# Editing a nanobody against 2-hydroxychromene-2-carboxylate isomerase

The target is 2-hydroxychromene-2-carboxylate isomerase from Alphaproteobacteria.

Target sequence: MSNPVLFYFDFSSPYGYFAAQKIDETVADFGRRVTWKPIMLGAAMKETGNVLLVDQPIKGDYCRRDWNRLARYMEVPWTMPDKFPIATLAAARAFYWLDDGDPALARKFADAAFHAYFGEGTDITEAETVADIAEPLGVDRDALLTAVQDPAIKERLKIETTQALEAGVFGSPFVIIDGEPFWGSDRLWMIRRWLKSGGW

Starting nanobody, numbered sequentially along the chain: QVQLAESGGGLVQPGGSLRLSCSASGGFSGFFILGWYRQAPGKQRELVASILNNPKGFTNYADSVKGRFTISRDNVEKRVYLEMNNLKPEDTAVYYCNAVRNLKHYWGQGTQVTVSS

In silico complex, binder last:
């Protein structure tokens, strides 16, 4: 049986964006591959009763400060979107549609979608915008627009989100390695040490 | 106002090589996707190659050019390149530099590449 590294994230998650910058390289030295799994965090939060940190008075102010300094430290583009959070159904569906046919292309798309939203501040809610993001990557625009309305693709996203909840995923980013959960972009150093040592 | 300028086009024999270059006024900082498109007479403009302008630097190529063309960028010289090897008559087209920022496409004026049969 394969021992996958599962990377659960919501495209509308700032810490998901930061983890996405580093997760593949974090595990690469240990001969492991990352399976990227966008989920609908809103559904996960409703199920657990959690409140977004950004919506809490004092914690929200801390998060905005933390995102800014993390972007500076990591030297990644960062533009806080005017609309935040947003429903990322179209982006997540596009990911799974691409992933069924070409996982490498799906990975490139996820990079581009994260960049559009948190790198440039572009609202990525609409399927037309998702198609605009994917087209320069060689993705057929009309095929993507059709696919995100396909009931099978819609069902795939629902199944993946439900399976994440059943595995104990309660937020984004969330990494599962050999059954061991790591929540937050501030756990990548620990993931690296965990893989190096075999655990503790 | 961003202006893109291509150079390096010309006439070449089949099997030959060319290197296209593109510059942007103010450089490419802030553009997320850099690329090359081409348009043959009577055909629609098509993507030839693209590169993500981030540390990962992911590239994509049209099937017709895979293994023959290489896109690259140089942040010091502030240029995007398309190295074209083993050129074929069907590669004859006007080649356009493209840069994308905030999902808006910026285009150069194009440079003619002609591969004589």
């Amino acid at each position: 049986m394969s021992n996958p590294v599962l990377f659960y994230f919501d495209f509308s998650s700032p810490y998901g964006y930061f983890a996405a910058q580093k997760i593949d390289e974090t595990v690469a030295d240990f001969g492991r591959r990352v399976t990227w799994k966008p989920i609908m965090l809103g559904a996960a939060m409703k199920e657990t009763g959690n409140v977004l940190l950004v919506d809490q008075p004092i914690k929200g102010d801390y998060c905005r400060r933390d995102w800014n300094r993390l972007a500076r430290y990591m030297e990644v583009p960062w533009t806080m979107p005017d609309k935040f959070p947003i429903a990322t159904l179209a982006a997540a569906r596009a990911f799974y549609w691409l992933d069924d046919g070409d996982p490498a292309l799906a990975r490139k798309f996820a990079d581009a979608a994260f960049h559009a939203y948190f790198g440039e501040g572009t609202d990525i809610t609409e399927a037309e915008t998702v198609a605009d993001i994917a087209e320069p990557l060689g993705v057929d625009r009309d095929a993507l627009l059709t696919a995100v309305q396909d009931p099978a693709i819609k069902e795939r996203l629902k199944i993946e989100t439900t399976q994440a909840l059943e595995a104990g995923v309660f937020g984004s980013p969330f990494v599962i390695i050999d059954g061991e959960p790591f929540w937050g972009s501030d756990r990548l150093w620990m993931i690296r040490r965990w893989l190096k040592s075999g655990g503790w | 106002q961003v202006q893109l300028a291509e150079s390096g086009g010309g006439l070449v024999q089949p099997g030959g090589s060319l290197r296209l270059s593109c510059s942007a006024s103010g450089g490419f900082s802030g553009f997320f996707i850099l690329g090359w498109y081409r348009q043959a007479p009577g055909k629609q403009r098509e993507l030839v190659a693209s590169i993500l302008n981030n540390p990962k630097g992911f590239t994509n190529y049209a099937d017709s050019v895979k293994g023959r063309f290489t896109i690259s960028r140089d942040n010091v010289e502030k240029r995007v390149y398309l190295e074209m090897n083993n050129l074929k008559p069907e590669d004859t087209a006007v080649y356009y530099c493209n840069a994308v920022r905030n999902l808006k496409h910026y285009w150069g004026q194009g440079t003619q590449v002609t591969v004589s049969s």

Structures and outcomes here are computed, not measured, with each edit judged from the interface of a predicted complex.

## Candidate 1

The edit is binder leucine 103 to threonine. Its predicted binding trails far behind that of the starting design. Leu103 rests against target Ile133, a pairing of two hydrophobic side chains. With the shorter, more polar threonine, the binder cannot be placed reliably, so losing that fit is only a possible cause.

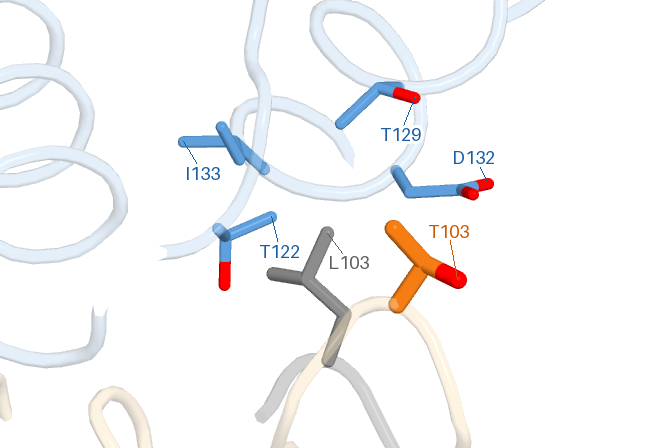
Leucine 103 (gray) to threonine (orange), with target Thr122, Thr129, Asp132 and Ile133 in blue. In every panel, a dashed line is a polar contact in that particular model; the discussion ignores those that don't recur across predictions.

## Candidate 2

Modelling binder lysine 56 to leucine suggests poorer binding than the starting design. Lys56 forms a salt bridge with target Asp111 and a hydrogen bond to the backbone of target Ala20. Uncharged leucine can make neither and only grazes the surface, which probably explains the decline. Binder Leu103 also loses contact with target Ile133.

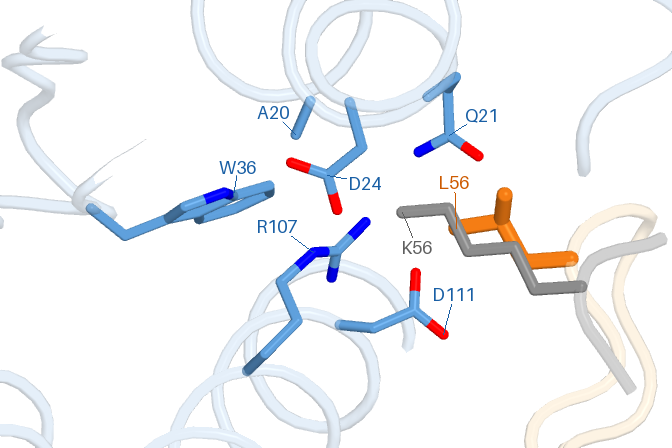
Lysine 56 to leucine, near target Ala20, Gln21, Arg107 and Asp111.

## Candidate 3

With phenylalanine 32 changed to tyrosine, the binder is predicted to rank above the starting design. The ring still lies against target Ala112 and His115, while the added hydroxyl allows hydrogen bonds to the target's Asp111 side chain and the backbone of Asp111 and Ala112. Adding polar bonds without sacrificing packing likely accounts for the gain. Tyr32 is carried forward.

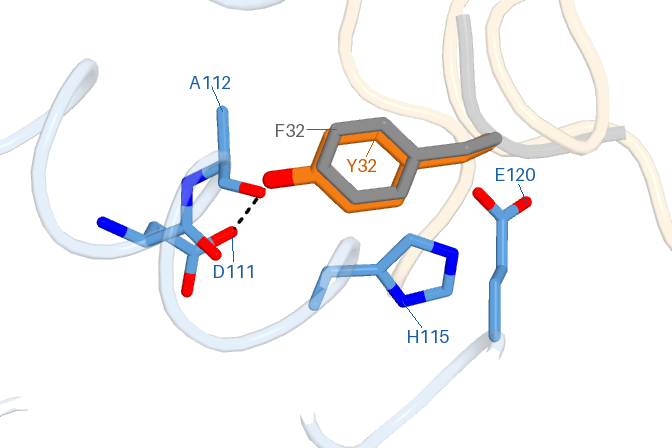
Phenylalanine 32 to tyrosine, with target Asp111, Ala112 and His115.

## Candidate 4

I'd call binder tyrosine 32 to leucine a heavy loser in predicted binding against the best design so far. Leucine touches target His115 and Ala116, and its backbone bonds to target Glu120, but tyrosine's hydrogen bonds vanish. Binder Ile33, Leu52 and Phe58 gain packing, while binder Asn60 and Asn102 lose hydrogen bonds to the target. That appears to be a poor trade.

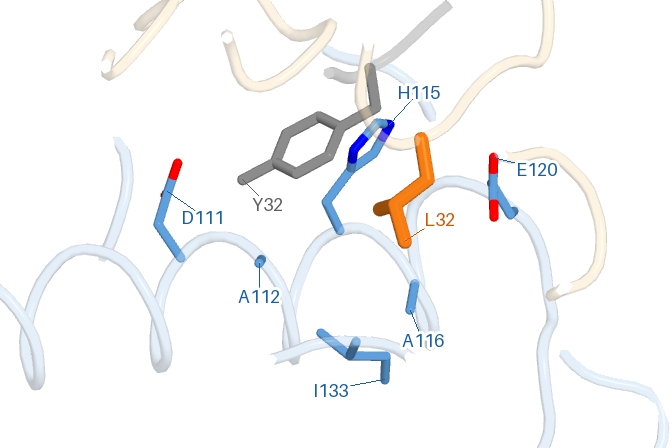
Tyrosine 32 to leucine, among target Asp111, Ala112, His115, Ala116 and Glu120.

## Candidate 5

Changing binder arginine 101 to leucine and asparagine 102 to threonine leaves the modelled hold much looser than in the best design so far. Arg101 only brushes target Glu120, whereas Asn102 lies against it and bonds to it through its own backbone. The variant has no trustworthy pose, and the edits' effects cannot be separated.

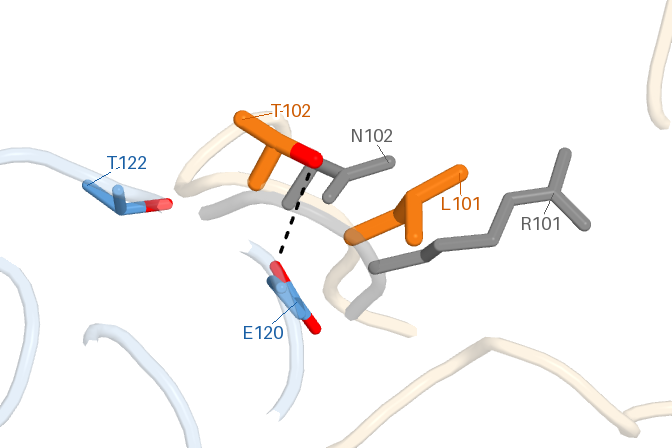
Arginine 101 to leucine and asparagine 102 to threonine, beside target Glu120 and Thr122.

## Candidate 6

This candidate combines binder asparagine 54 to isoleucine with asparagine 102 to glycine. Its computed binding falls far short of the best design so far. Isoleucine's side chain cannot reproduce Asn54's hydrogen bond to target Asp111, and glycine may slacken the loop that meets target Glu120. Either could matter, but the new placement is too uncertain to tell.

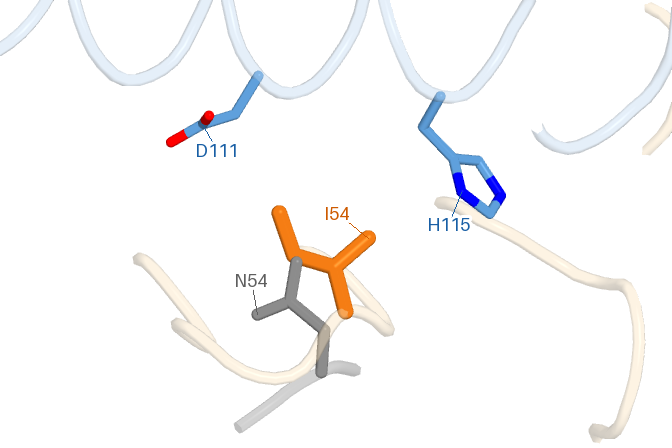
Asparagine 54 to isoleucine, with target Asp111 and His115.

## Candidate 7

Modelling binder arginine 101 to tyrosine points to weaker binding than the best design so far. The ring packs against target Glu120, which arginine hardly reaches, but binder Asn102 loses its own packing there. That loss may contribute, as may removing a positive charge near the acidic glutamate.

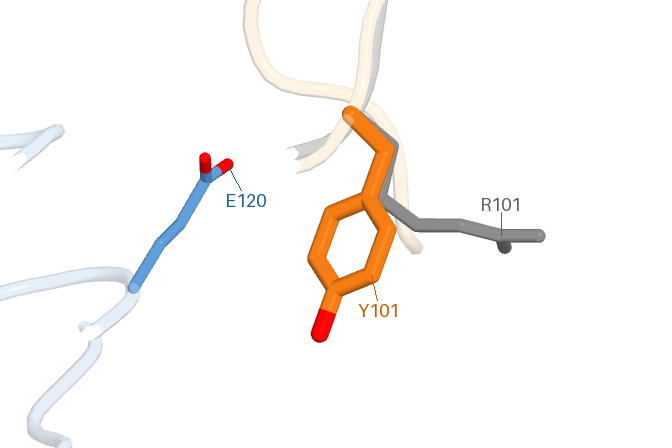
Arginine 101 to tyrosine, next to target Glu120.

## Candidate 8

With leucine 103 changed to valine, the binder is expected to rank far below the best design so far. No dependable pose emerges. Valine is hydrophobic yet fares poorly like threonine, so the contact with target Ile133 may require leucine's reach and shape as well as its greasiness.

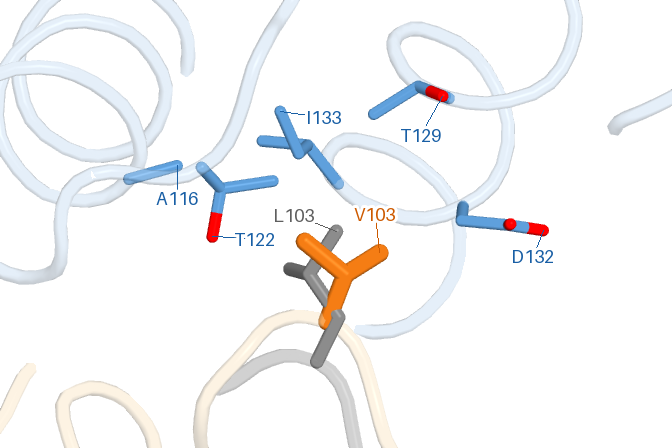
Leucine 103 to valine, near target Thr122, Thr129 and Ile133.

## Candidate 9

I'd count binder leucine 103 to proline as a large predicted loss against the best design so far. Proline keeps the contact with target Ile133 and adds Thr122, Thr129 and Asp132, while binder Val100 and Asn102 also gain contacts. However, binder Tyr32 and Asn54 lose their hydrogen bonds to target Asp111. Proline's rigid backbone may shift the binder, costing more than the new contacts return.

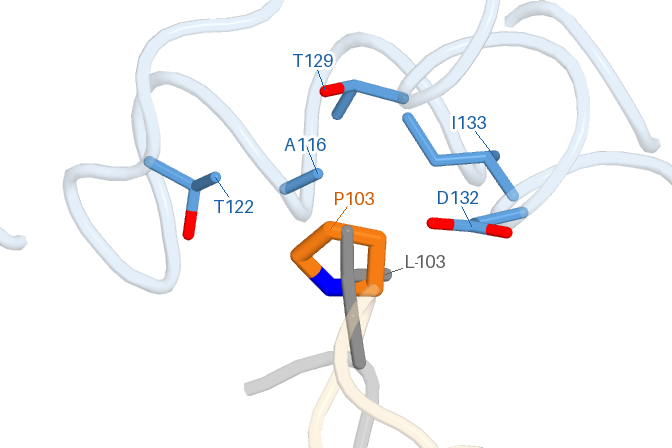
Leucine 103 to proline, with target Thr122, Thr129, Asp132 and Ile133.

## Candidate 10

Changing binder isoleucine 33 to leucine leaves the predicted grip far weaker than in the best design so far. Ile33 sits against target Pro136. Leucine is the same size but branches farther from the backbone, so shape may matter here, though the variant's contacts cannot be reliably read.

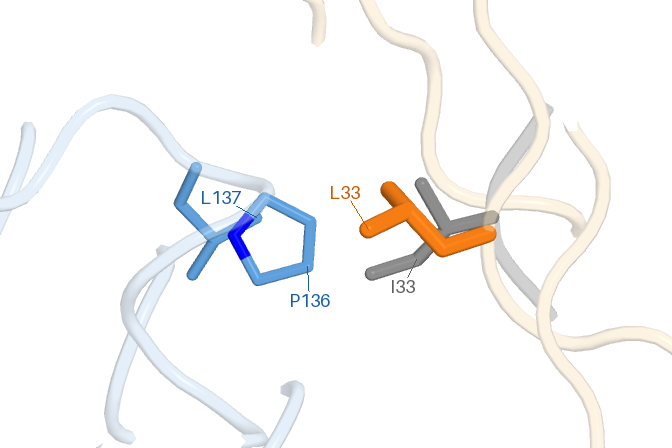
Isoleucine 33 to leucine, beside target Pro136 and Leu137.

## Candidate 11

The edit is binder arginine 101 to asparagine. Predicted binding lags far behind that of the best design so far. Both side chains merely skim target Glu120, so the contacts do not explain the drop. Lost long-range attraction to the glutamate is one possibility.

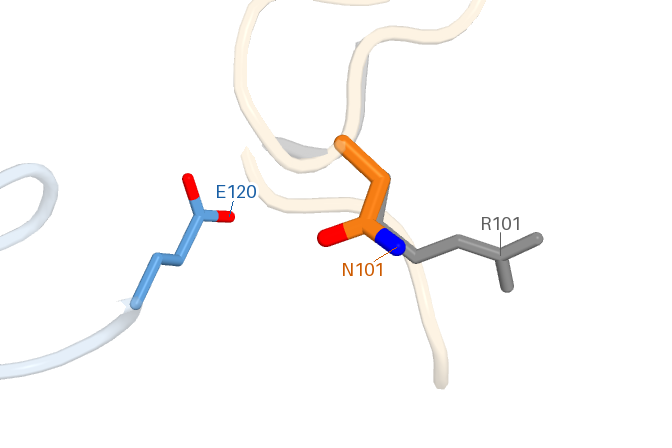
Arginine 101 to asparagine, near target Glu120.

## Candidate 12

Modelling binder tyrosine 32 to leucine together with leucine 103 to tyrosine suggests much poorer binding than the best design so far. The edits remove the hydroxyl that bonds to target Asp111 and add bulk at the position facing target Ile133. The resulting pose is uncertain. Leu32 already does badly alone, so this says little about Tyr103.

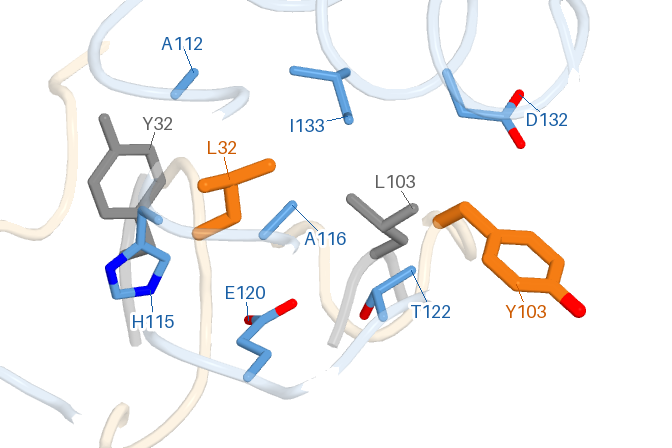
Tyrosine 32 to leucine and leucine 103 to tyrosine, with target Ala112, His115, Thr122 and Ile133.

## Candidate 13

With phenylalanine 58 changed to asparagine and leucine 103 to tryptophan, the binder is predicted to rank far beneath the best design so far. Phe58 lies along target Arg107 and Lys108, and Leu103 meets target Ile133. Losing a ring at one site or crowding the other could be responsible, but no convincing pose settles it.

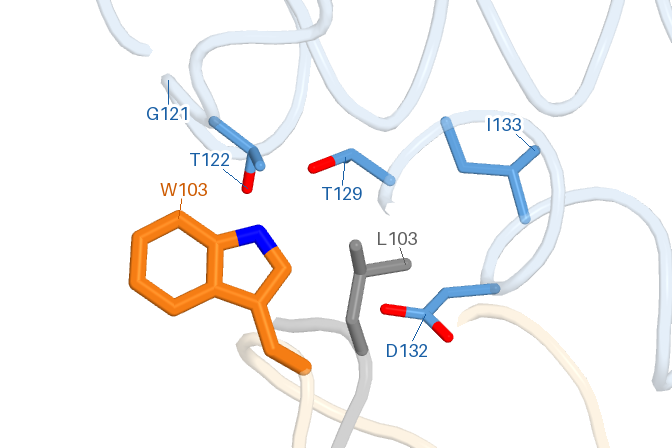
Leucine 103 to tryptophan, laid onto the earlier design's pose near target Thr122, Asp132 and Ile133.

## Candidate 14

I'd call binder tyrosine 32 to arginine a major setback for computed binding compared with the best design so far. Arginine might in principle pair with target Asp111, but the binder finds no reliable position. A long, flexible chain probably substitutes poorly for the ring against target Ala112 and His115.

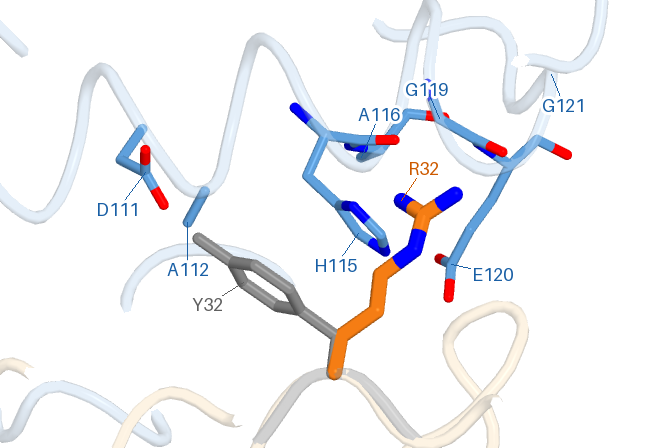
Tyrosine 32 to arginine, laid onto the earlier design's pose beside target Asp111, Ala112, His115 and Glu120.

## Candidate 15

Changing binder tyrosine 32 to proline makes the expected hold far looser than in the best design so far. Proline has neither the aromatic ring that meets target His115 nor the hydroxyl that reaches target Asp111, and it may distort the loop. The pose is too doubtful to confirm this.

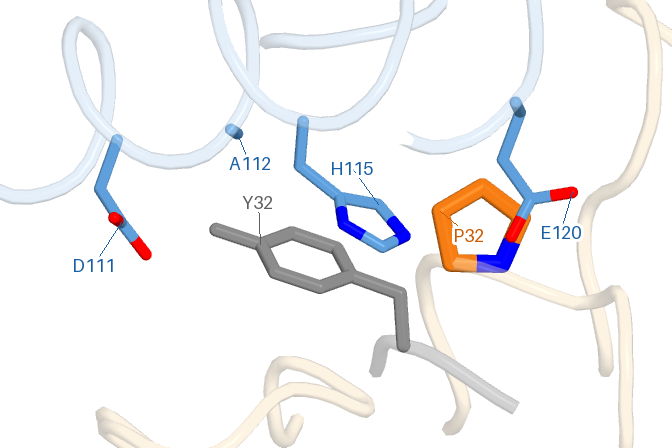
Tyrosine 32 to proline, with target Asp111, Ala112 and His115.

## Candidate 16

The edits are binder phenylalanine 58 to tryptophan and asparagine 102 to lysine. Predicted binding surpasses that of the best design so far. Trp58 rests on target Lys108 and Asp111, where phenylalanine meets Arg107 and Lys108. Lys102 retains the packing and backbone hydrogen bond with target Glu120 and brings a complementary charge.

Elsewhere, binder Tyr32 loses its hydrogen bond to the target's Asp111 backbone, Asn54 its bond to that residue's side chain, and Lys56 its bond to target Ala20. The broader ring, the added charge or both may outweigh these losses, but neither edit can take sole credit. Both are carried forward.

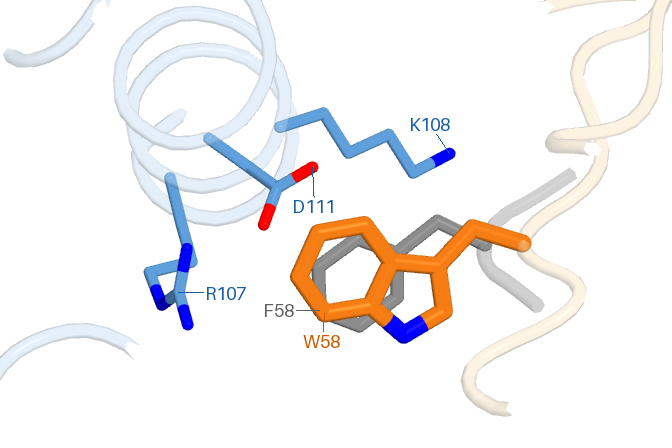
Phenylalanine 58 to tryptophan, alongside target Arg107, Lys108 and Asp111.

## Candidate 17

Modelling binder leucine 52 to phenylalanine suggests stronger binding than the best design so far. Leucine scarcely reaches target Asp111 and Leu137, whereas the ring settles against both, plus Lys108 and Ala112, apparently filling spare room. Binder Tyr37 gains packing and a hydrogen bond with target Glu135, and binder Tyr32 switches from the target backbone at Ala112 to that at Asp111. Phe52 is carried forward.

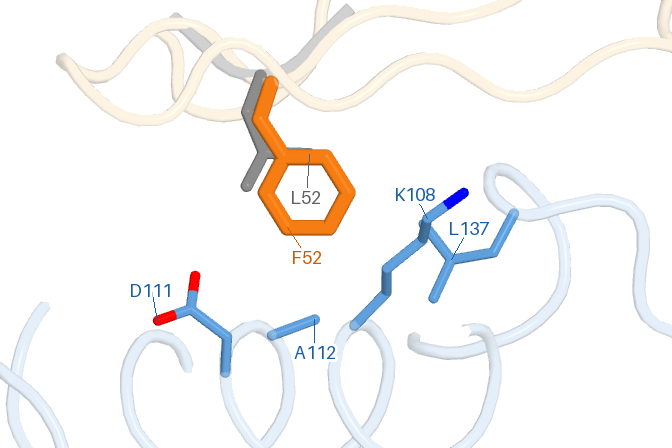
Leucine 52 to phenylalanine, among target Lys108, Asp111, Ala112 and Leu137.

## Candidate 18

With leucine 103 changed to tyrosine, the binder is predicted to rank far below the best design so far. Leu103 by now touches target Thr122 and Ile133, but tyrosine keeps only Thr122. The ring seems unable to reproduce leucine's fit against Ile133.

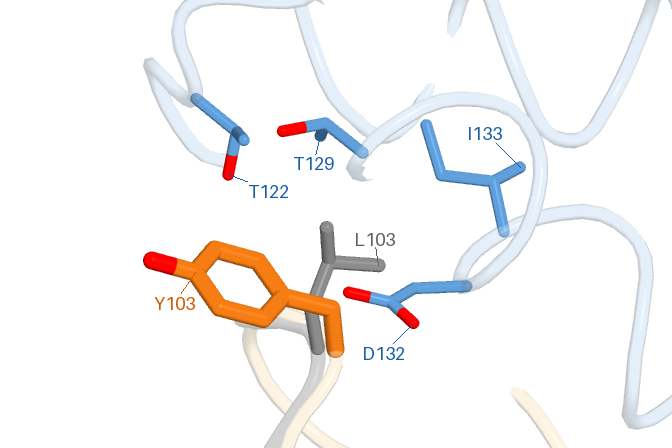
Leucine 103 to tyrosine, near target Thr122, Thr129, Asp132 and Ile133.

## What this target wants

The overall best is candidate 17, which carries Tyr32, Phe52, Trp58 and Lys102. It is predicted to bind far better than the starting design, and its interface is modelled with confidence.

Final sequence: QVQLAESGGGLVQPGGSLRLSCSASGGFSGFYILGWYRQAPGKQRELVASIFNNPKGWTNYADSVKGRFTISRDNVEKRVYLEMNNLKPEDTAVYYCNAVRKLKHYWGQGTQVTVSS

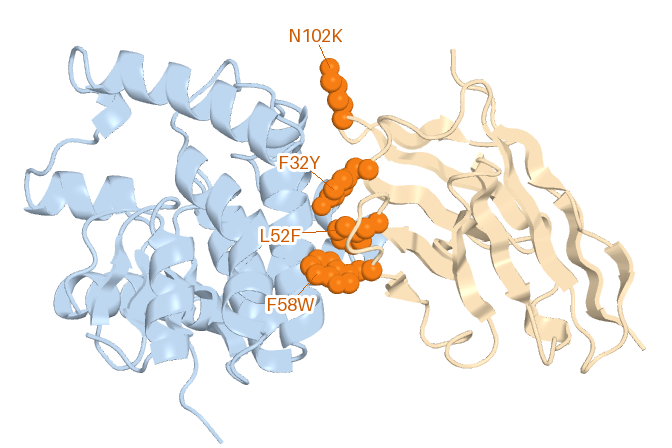
The final complex, with the target pale blue, the binder pale orange and side chains that differ from the start as orange spheres.

The predictions favor aromatic side chains against the target's helical stretch from Arg107 to His115. Binder position 32 does best with tyrosine, which combines ring packing with hydrogen bonds to target Asp111. Phenylalanine at 52 spans from that stretch to target Leu137, and lysine at 56 supplies a salt bridge to Asp111. Tryptophan at 58 is favored jointly with lysine at 102, which meets target Glu120.

Around target Ile133 and Pro136, the predictions favor specific aliphatic shapes: leucine at binder position 103 and isoleucine at 33. Binder Tyr37, Leu47, Ser50, Thr59 and Asn60 complete the interface, though no edit tests them.

The predictions argue against replacing the binder's Leu103 or Ile33 even with close relatives, removing the ring at 32, or giving up the positive side chains at 56 and 101. Extra contacts alone do not ensure better predicted binding: the single edits that help here extend a side chain's reach while keeping its existing partners.